The binder covers a surface of a GIY-YIG nuclease family protein from a Methanomassiliicoccales archaeon: an exposed strand edge, flanked by helices bearing both hydrophobic and charged side chains. The 74-residue minibinder pairs its first strand with that edge and sets its helices on either side. All structures and binding outcomes here are computed, not measured.

Target sequence: MRSSPGAYVLVVHLSAPAAIGVGSLGPISLEEGHYLYCGSAQAGLMPRLARHMRPDKKKHWHIDFLTCAGSALGALVLKGGKDTECRLADAVSDIPGVEPVGRGFGSSDCGCPTHLFHVRNDVPLSTVLDVLRSSFPNGDLNGQSI

Starting binder: MSKDEIDFILEFFQNLIKLTGKPPPPIDPSKMSEEEIREFIRAMKEGKYGVFIDLTANTFTIFPEEELEEFRRQ

Here is the predicted structure of the unmutated complex.
Amino acid sequence: MRSSPGAYVLVVHLSAPAAIGVGSLGPISLEEGHYLYCGSAQAGLMPRLARHMRPDKKKHWHIDFLTCAGSALGALVLKGGKDTECRLADAVSDIPGVEPVGRGFGSSDCGCPTHLFHVRNDVPLSTVLDVLRSSFPNGDLNGQSI
Amino acid sequence: MSKDEIDFILEFFQNLIKLTGKPPPPIDPSKMSEEEIREFIRAMKEGKYGVFIDLTANTFTIFPEEELEEFRRQ
Repeated sequence: MRSSPGAYVLVVHLSAPAAIGVGSLGPISLEEGHYLYCGSAQAGLMPRLARHMRPDKKKHWHIDFLTCAGSALGALVLKGGKDTECRLADAVSDIPGVEPVGRGFGSSDCGCPTHLFHVRNDVPLSTVLDVLRSSFPNGDLNGQSI
Repeated sequence: MSKDEIDFILEFFQNLIKLTGKPPPPIDPSKMSEEEIREFIRAMKEGKYGVFIDLTANTFTIFPEEELEEFRRQ
């Protein structure tokens, strides 16, 4: 898993409301709570994810403004590239109690409205996992893994 | 840390155990007190651990800070 390419859903916690300036997107107001960010890495999935989880870094990408304001706790990962990233964003957008945040956030390379989502505090993790497993069958597409 | 945040992380780890059958040592949320889980969550927010669920392999991994730093040097 260390250097393979892949797509992911990053889980970020924001402990206080914040406003972040994200280039041409302008300021985005964020509530406290948990966020899901859909991304992909071609050259190295684990180096990318480890960088997201670093609390101190220079801000280069949209997501860096969020992970520096909050804490990246981990990610759900799977094989795939940019197409898989877009499919992840579509699947996450369908989760009950998950709301899109920031039009164009992280989605300039596809037609998705955004790749950033806020999770309502009463939405259990099992709901998120169940939807993502159903959309990307891994060990039980009638007993199969991807 | 709010009760909702604690409940979210606890359910996250419990679902990880269901998916894989075992947490990696030394972290086993099913054997941890609520206070021990709070300490682990604090460490995660400080960047000392990362939790990764591999949906393709149906596994998960917890990386301590030393291994995260190795990835960061790439």

Each candidate is made from the template, the best design so far, and compared with it. Substitutions are always in the binder.

Q: Does E11S affect how the binder binds the target?

A: It seems to: predicted binding weakens. E11, in the binder's first helix, rests against target P124. Serine may be too short to do so, but this candidate cannot be placed reliably on the target.

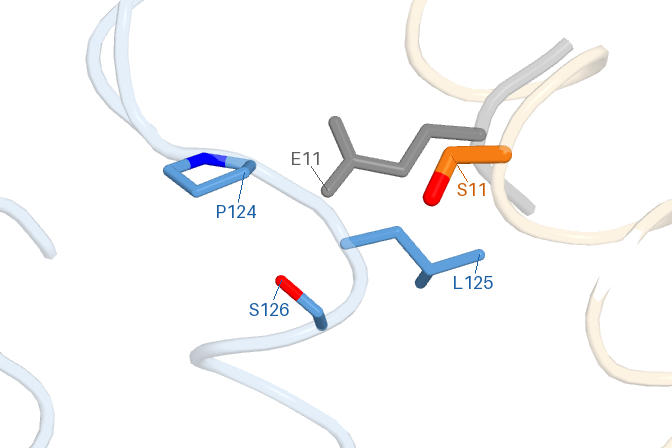
E11S overlaid on the template's pose near target P124, L125 and S126, with the old side chain gray, the new one orange and target residues blue. The close-ups each come from a single predicted structure, whose polar contacts are dashed; the text counts only contacts that most of the models share.

Q: Does T56Y raise binding?

A: It doesn't; it lowers predicted binding. Binder loop residue T56 touches target K79 and hydrogen-bonds to its backbone. A bulky ring may not suit this spot, though there is no dependable pose to confirm that.

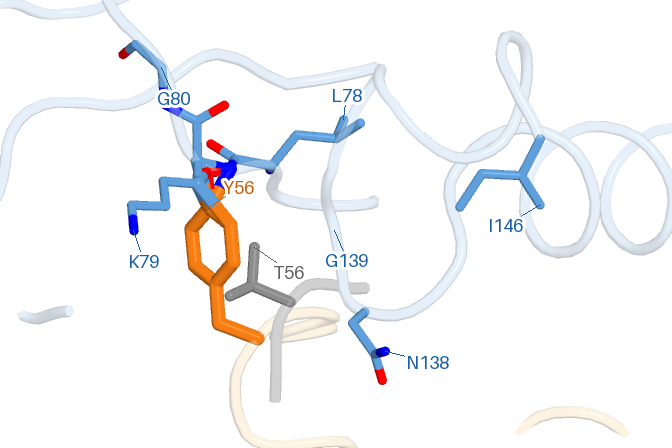
T56Y beside target L78, K79 and G139.

Q: Is the L68A candidate worse at binding than the template?

A: Yes, it is predicted to be worse. L68, in the binder's third helix, leans on target A50. The new arrangement is uncertain, but alanine plausibly offers too little hydrophobic bulk to reach such a small partner.

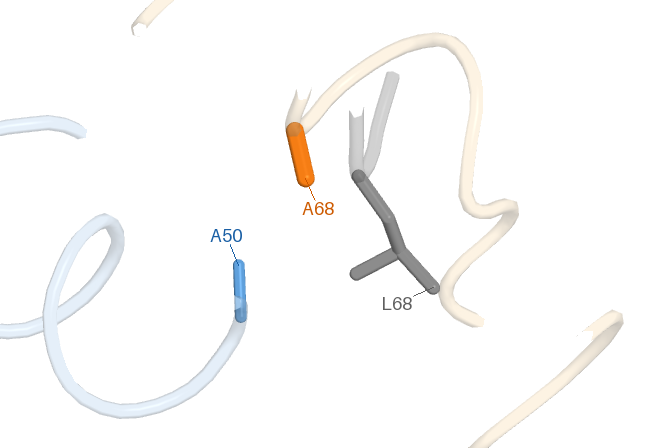
L68A overlaid on the template's pose, next to target A50.

Q: Does F52K reduce binding to the target?

A: Yes, it reduces modelled binding. F52 extends from the binder's first strand into target M46, L49, M53 and A75. No trustworthy pose emerges with lysine, whose charge would probably be costly to bury among these nonpolar residues.

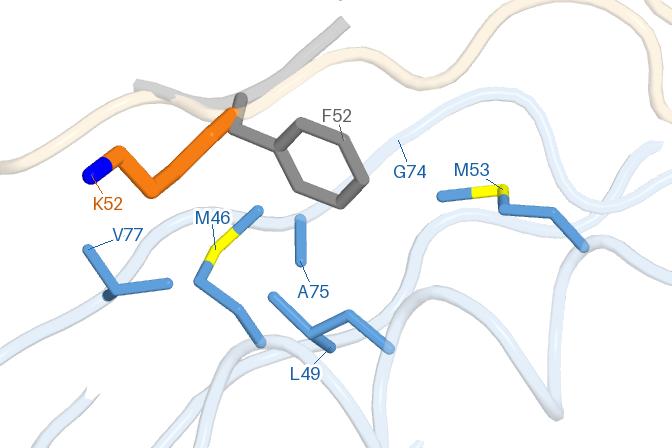
F52K among target M46, L49, M53 and A75.

Q: What is the verdict on E5Y?

A: Detrimental, by prediction. E5, in the binder's first helix, lies against target H13 and hydrogen-bonds to it. Tyrosine removes a carboxylate well suited to histidine, a possible cause, although the candidate's placement is unresolved.

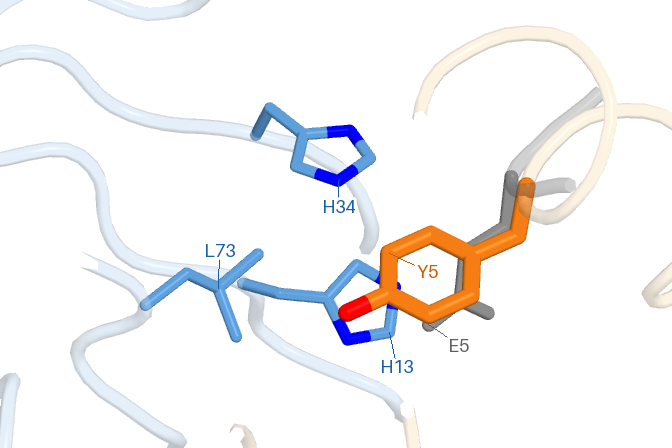
E5Y overlaid on the template's pose near target H13, H34 and L73.

Q: Does R72E change binding?

A: It seems to: predicted binding improves. In the binder's third helix, R72 hydrogen-bonds to the backbone of target A50 but lies against the positive R54. Glutamate gives up that bond, forms a salt bridge with target R54 and touches A50 and R51. Replacing repulsion with attraction likely explains the gain. R72E joins the template.

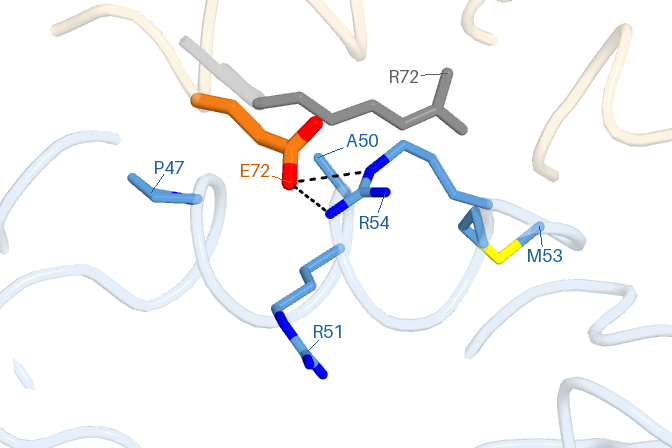
R72E beside target A50, R51 and R54.

Q: Would you say K45Y raises binding?

A: It does, in the model. K45, in the binder's second helix, touches target H13 and S71. Tyrosine keeps the H13 contact and the backbone hydrogen bond to S71, lies against target H34 and L73, and hydrogen-bonds to H34. A ring with a polar tip seems to suit this mixed patch, though contacts also shift elsewhere. K45Y is kept.

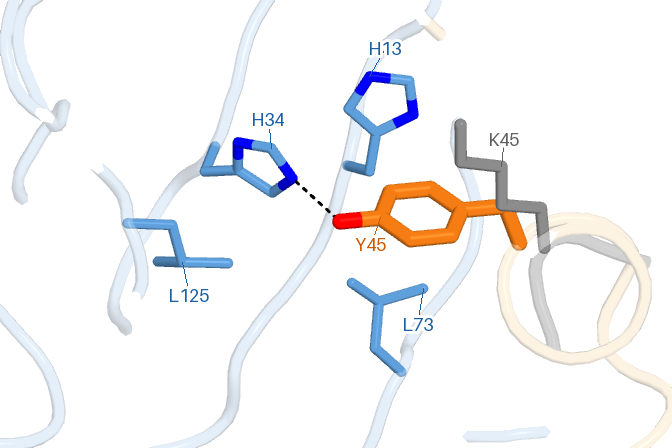
K45Y near target H13, H34 and L73, with the old binder overlaid on the new pose.

Q: Is I53V+T56S+E65Q+L68F worse at binding than the template?

A: No, it is predicted to be better. Like isoleucine, binder V53 pairs its backbone with target A75 and V77 and touches L76. Binder S56 retains the bond to target K79 and adds one to the backbone of G139. F68 covers target A50 and M53, as leucine does in the template, while binder position 65 has no steady contact either way. All four substitutions carry forward, and none can be credited alone.

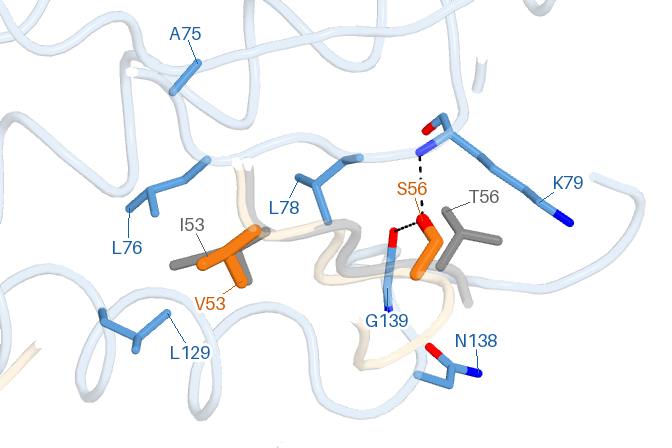
T56S and I53V with target A75, L76, K79 and G139.

Q: Does A43G reduce binding?

A: Yes, it reduces predicted binding. Neither residue makes steady contact with the target, so the cause is unclear. Glycine may loosen the binder's second helix; elsewhere, binder N58 loses its hydrogen bond to target R133.

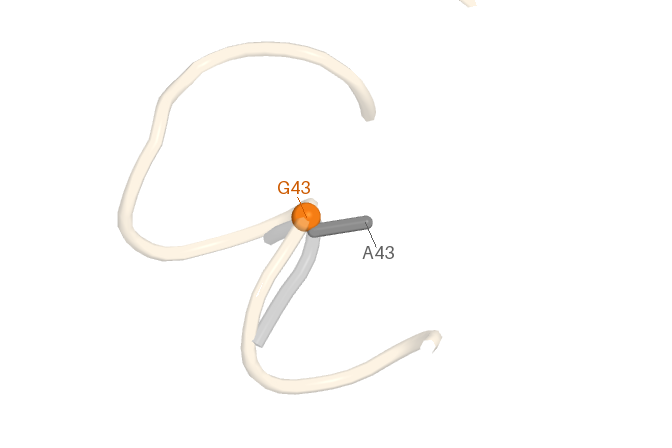
A43G, with no target residue close enough to draw.

Q: What is the verdict on N15E?

A: Strongly detrimental, by prediction. N15, in the binder's first helix, has no steady contact in the template. Glutamate puts a negative charge close to target D130, so repulsion is a likely cause.

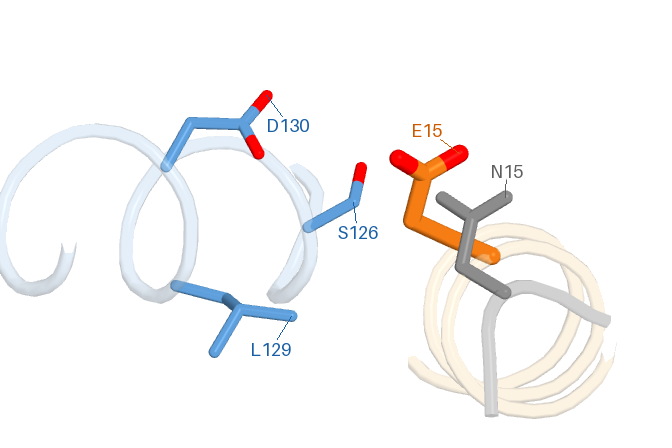
N15E near target S126, L129 and D130.

Q: Does F52I affect binding?

A: It seems to: predicted binding weakens greatly. Isoleucine still touches target L49 and M53, but exchanges G74 and A75 for M46 and V77. Binder F68 and F71 also lose contacts with the same target helix. Since both lysine and isoleucine fare worse, the pocket appears to prefer a broad, flat ring.

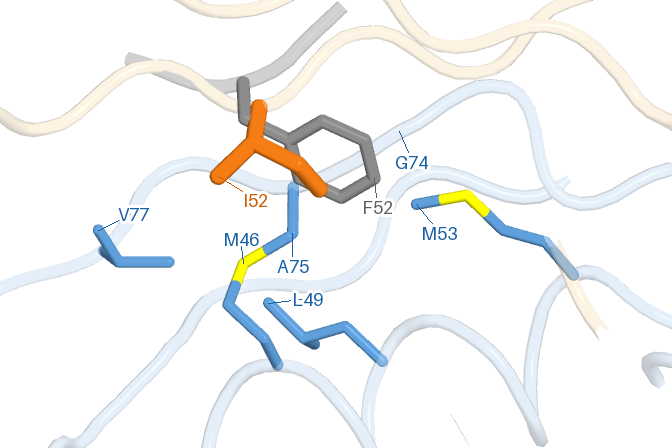
F52I among target M46, L49, M53, G74, A75 and V77.

Q: Does Y45I raise binding?

A: It doesn't; it sharply lowers modelled binding. Isoleucine keeps the contact with target H13 and the backbone bond to S71, but loses H34 and L73. A short, branched hydrocarbon apparently cannot replace tyrosine's reach and hydrogen bond.

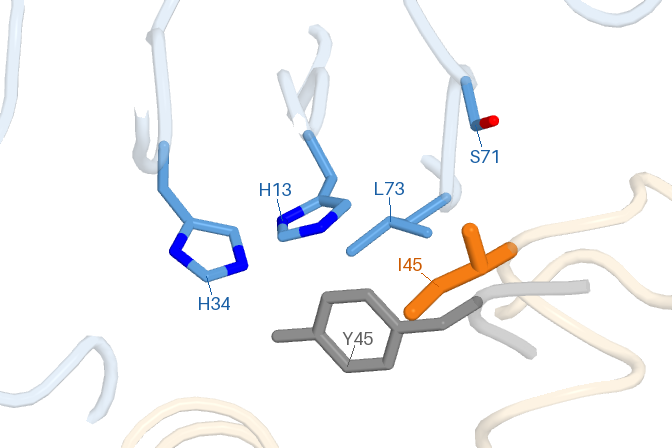
Y45I beside target H13, H34, S71 and L73.

Q: Is the F71L candidate worse at binding than the template?

A: No, it is computed to be better. F71, in the binder's third helix, rests on target R2 and M46, whereas leucine only grazes R2, P47 and A50. Binder E72 also loses some packing, so the contacts do not explain the gain. F71L enters the template.

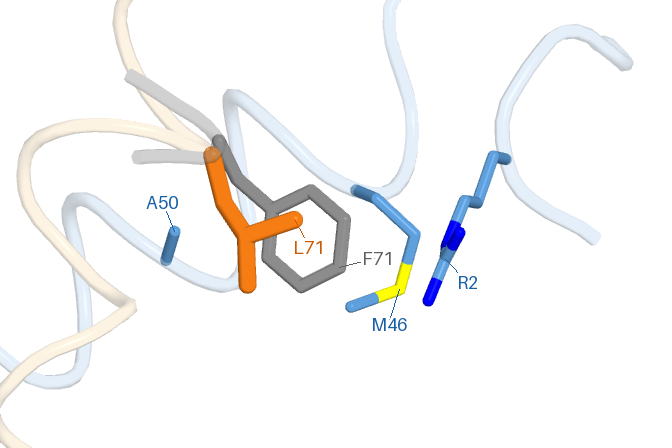
F71L near target R2, M46 and A50.

Q: Does D4H+Y45H+L55V+E72Y reduce binding?

A: Yes, it greatly reduces predicted binding. In the template, D4 skims target N121, Y45 bonds to target H34, L55 lies against target L78 and L129, and E72 forms salt bridges with target R51 and R54. The candidate has no reliable pose. Lost charge pairing and reduced packing are plausible causes, but no single substitution can be blamed.

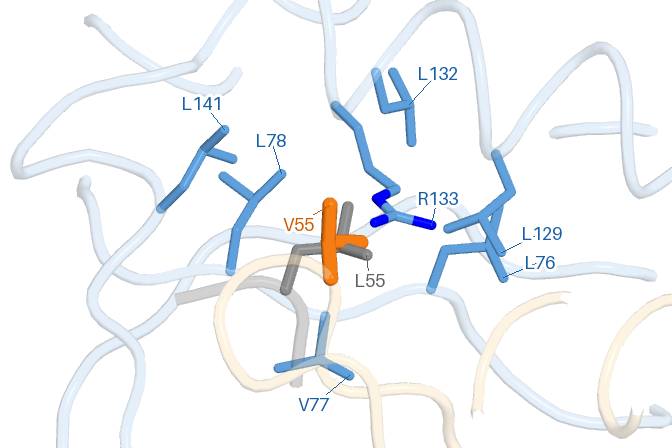
L55V amid target L76, V77, L78 and L129.

Q: What is the verdict on D4S?

A: Neutral, by prediction. Aspartate only brushes target N121, and serine only brushes target H34, suggesting that this first-helix position contributes little. The template keeps D4.

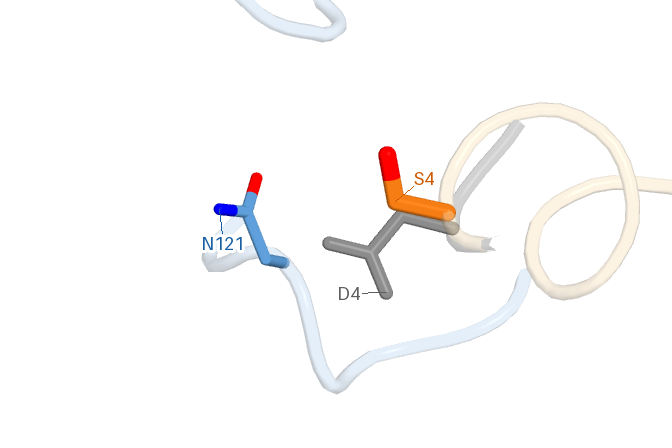
D4S near target N121.

Q: Does E11L alter binding?

A: It seems to: modelled binding weakens markedly. In this template, E11 touches and hydrogen-bonds to target S126. Leucine's side chain cannot make that bond and hardly meets the serine, while binder S56 loses its bond to target K79. Together with E11S, this suggests a need for both length and polarity.

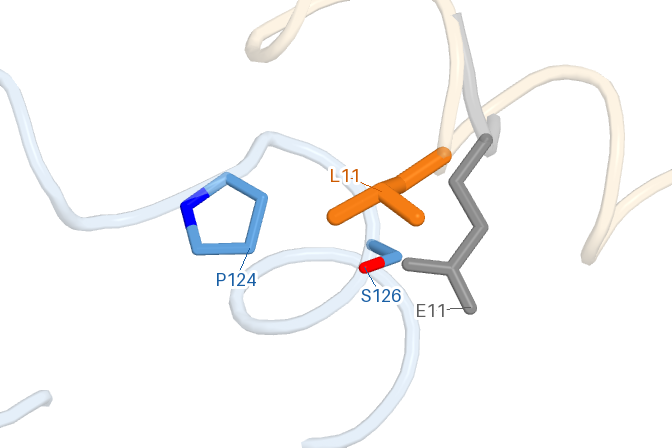
E11L beside target P124 and S126.

Q: Would you say Y49F raises binding?

A: It doesn't; predicted binding falls steeply. Either ring, on the binder's first strand, makes only glancing contact with target M53 and L73, so local contacts do not explain the hydroxyl's importance. The effect may be indirect, as binder E5 loses target H13 and binder F8 loses target V11.

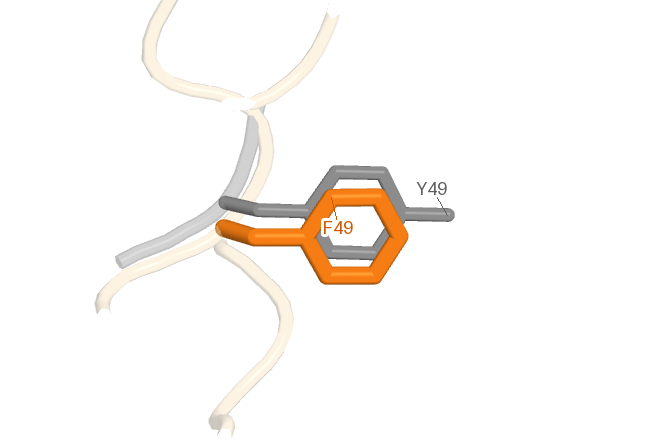
Y49F, with no target residue near enough to draw.

Q: Is the Y45E candidate worse at binding than the template?

A: Yes, it is predicted to be far worse. Glutamate hydrogen-bonds to target H13 and keeps the backbone bond to S71, but loses H34 and L73. Lysine and isoleucine miss those same residues, which supports the inference that tyrosine's advantage lies in reaching them.

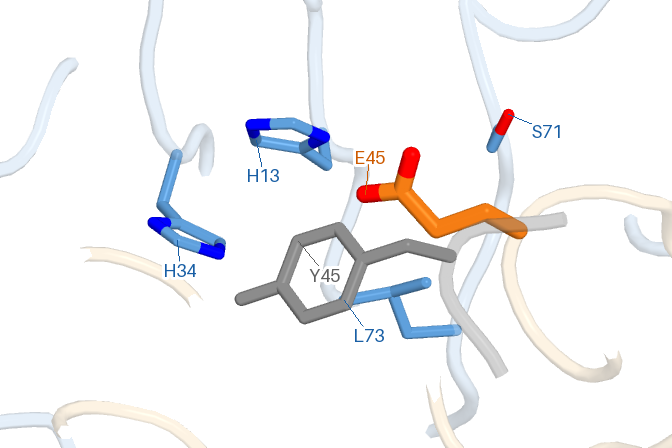
Y45E beside target H13, H34, S71 and L73.

Q: Does F8Y reduce binding?

A: Yes, it reduces computed binding substantially. F8, in the binder's first helix, nestles among target V11, H34, P124 and L125. Tyrosine retains only P124, and the backbone hydrogen bond moves from target L125 to S126. Binder E5 and F12 lose contacts too. The added hydroxyl probably fits poorly in this largely nonpolar pocket and displaces the helix.

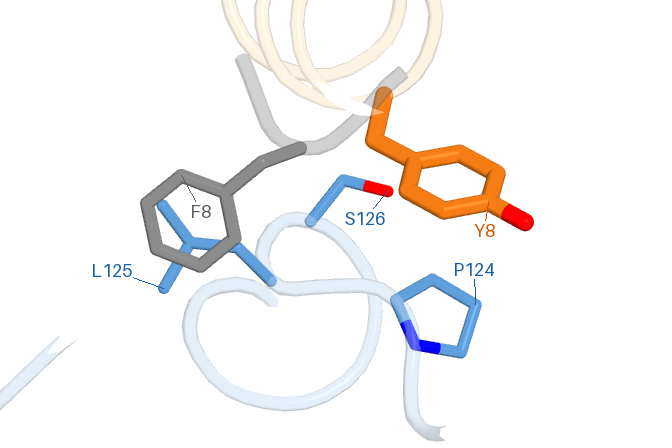
F8Y near target P124, L125 and S126, with the old binder overlaid on the new pose.

Q: Which design comes out best overall?

A: The one carrying K45Y+I53V+T56S+E65Q+L68F+F71L+R72E. It is predicted to bind far better than the starting binder, and its interface is modelled with confidence.

Final binder: MSKDEIDFILEFFQNLIKLTGKPPPPIDPSKMSEEEIREFIRAMYEGKYGVFVDLSANTFTIFPQEEFEELERQ

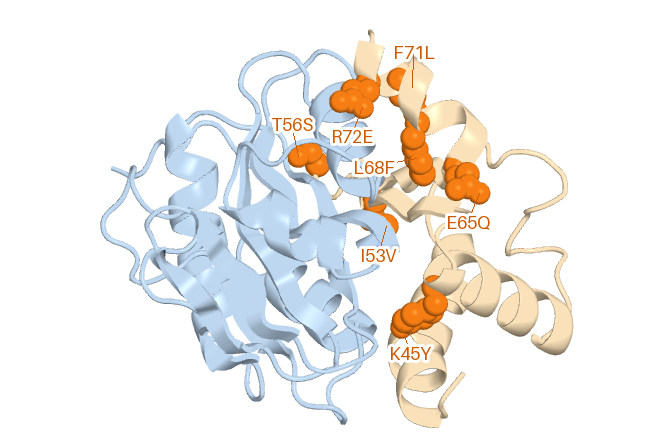
The final complex, with the target pale blue, the binder pale orange and side chains that differ from the start as orange spheres.

Q: What does this target want from a binder?

A: The predictions favor a backbone that pairs with target L73, A75 and V77 through binder V51, V53 and L55, supported by aromatic side chains. They prefer phenylalanine at binder position 52, against target L49 and M53, and at position 8, against target V11 and L125. At binder position 45 they prefer tyrosine, spanning target H13, H34 and L73.

Around that core, they favor glutamate at binder positions 5, 11 and 72, facing target H13, S126 and the basic R51 and R54 pair, respectively. Binder position 56 appears to suit a small hydroxyl-bearing residue, and 68 a large hydrophobic one. Leucine at 71, alanine at 43 and tyrosine at 49 are preferred to the alternatives tried, despite little direct contact.

The predictions argue against placing negative charge near target D130, adding a hydroxyl to binder F8 or removing one from Y49, and giving up the rings at binder positions 45 and 52.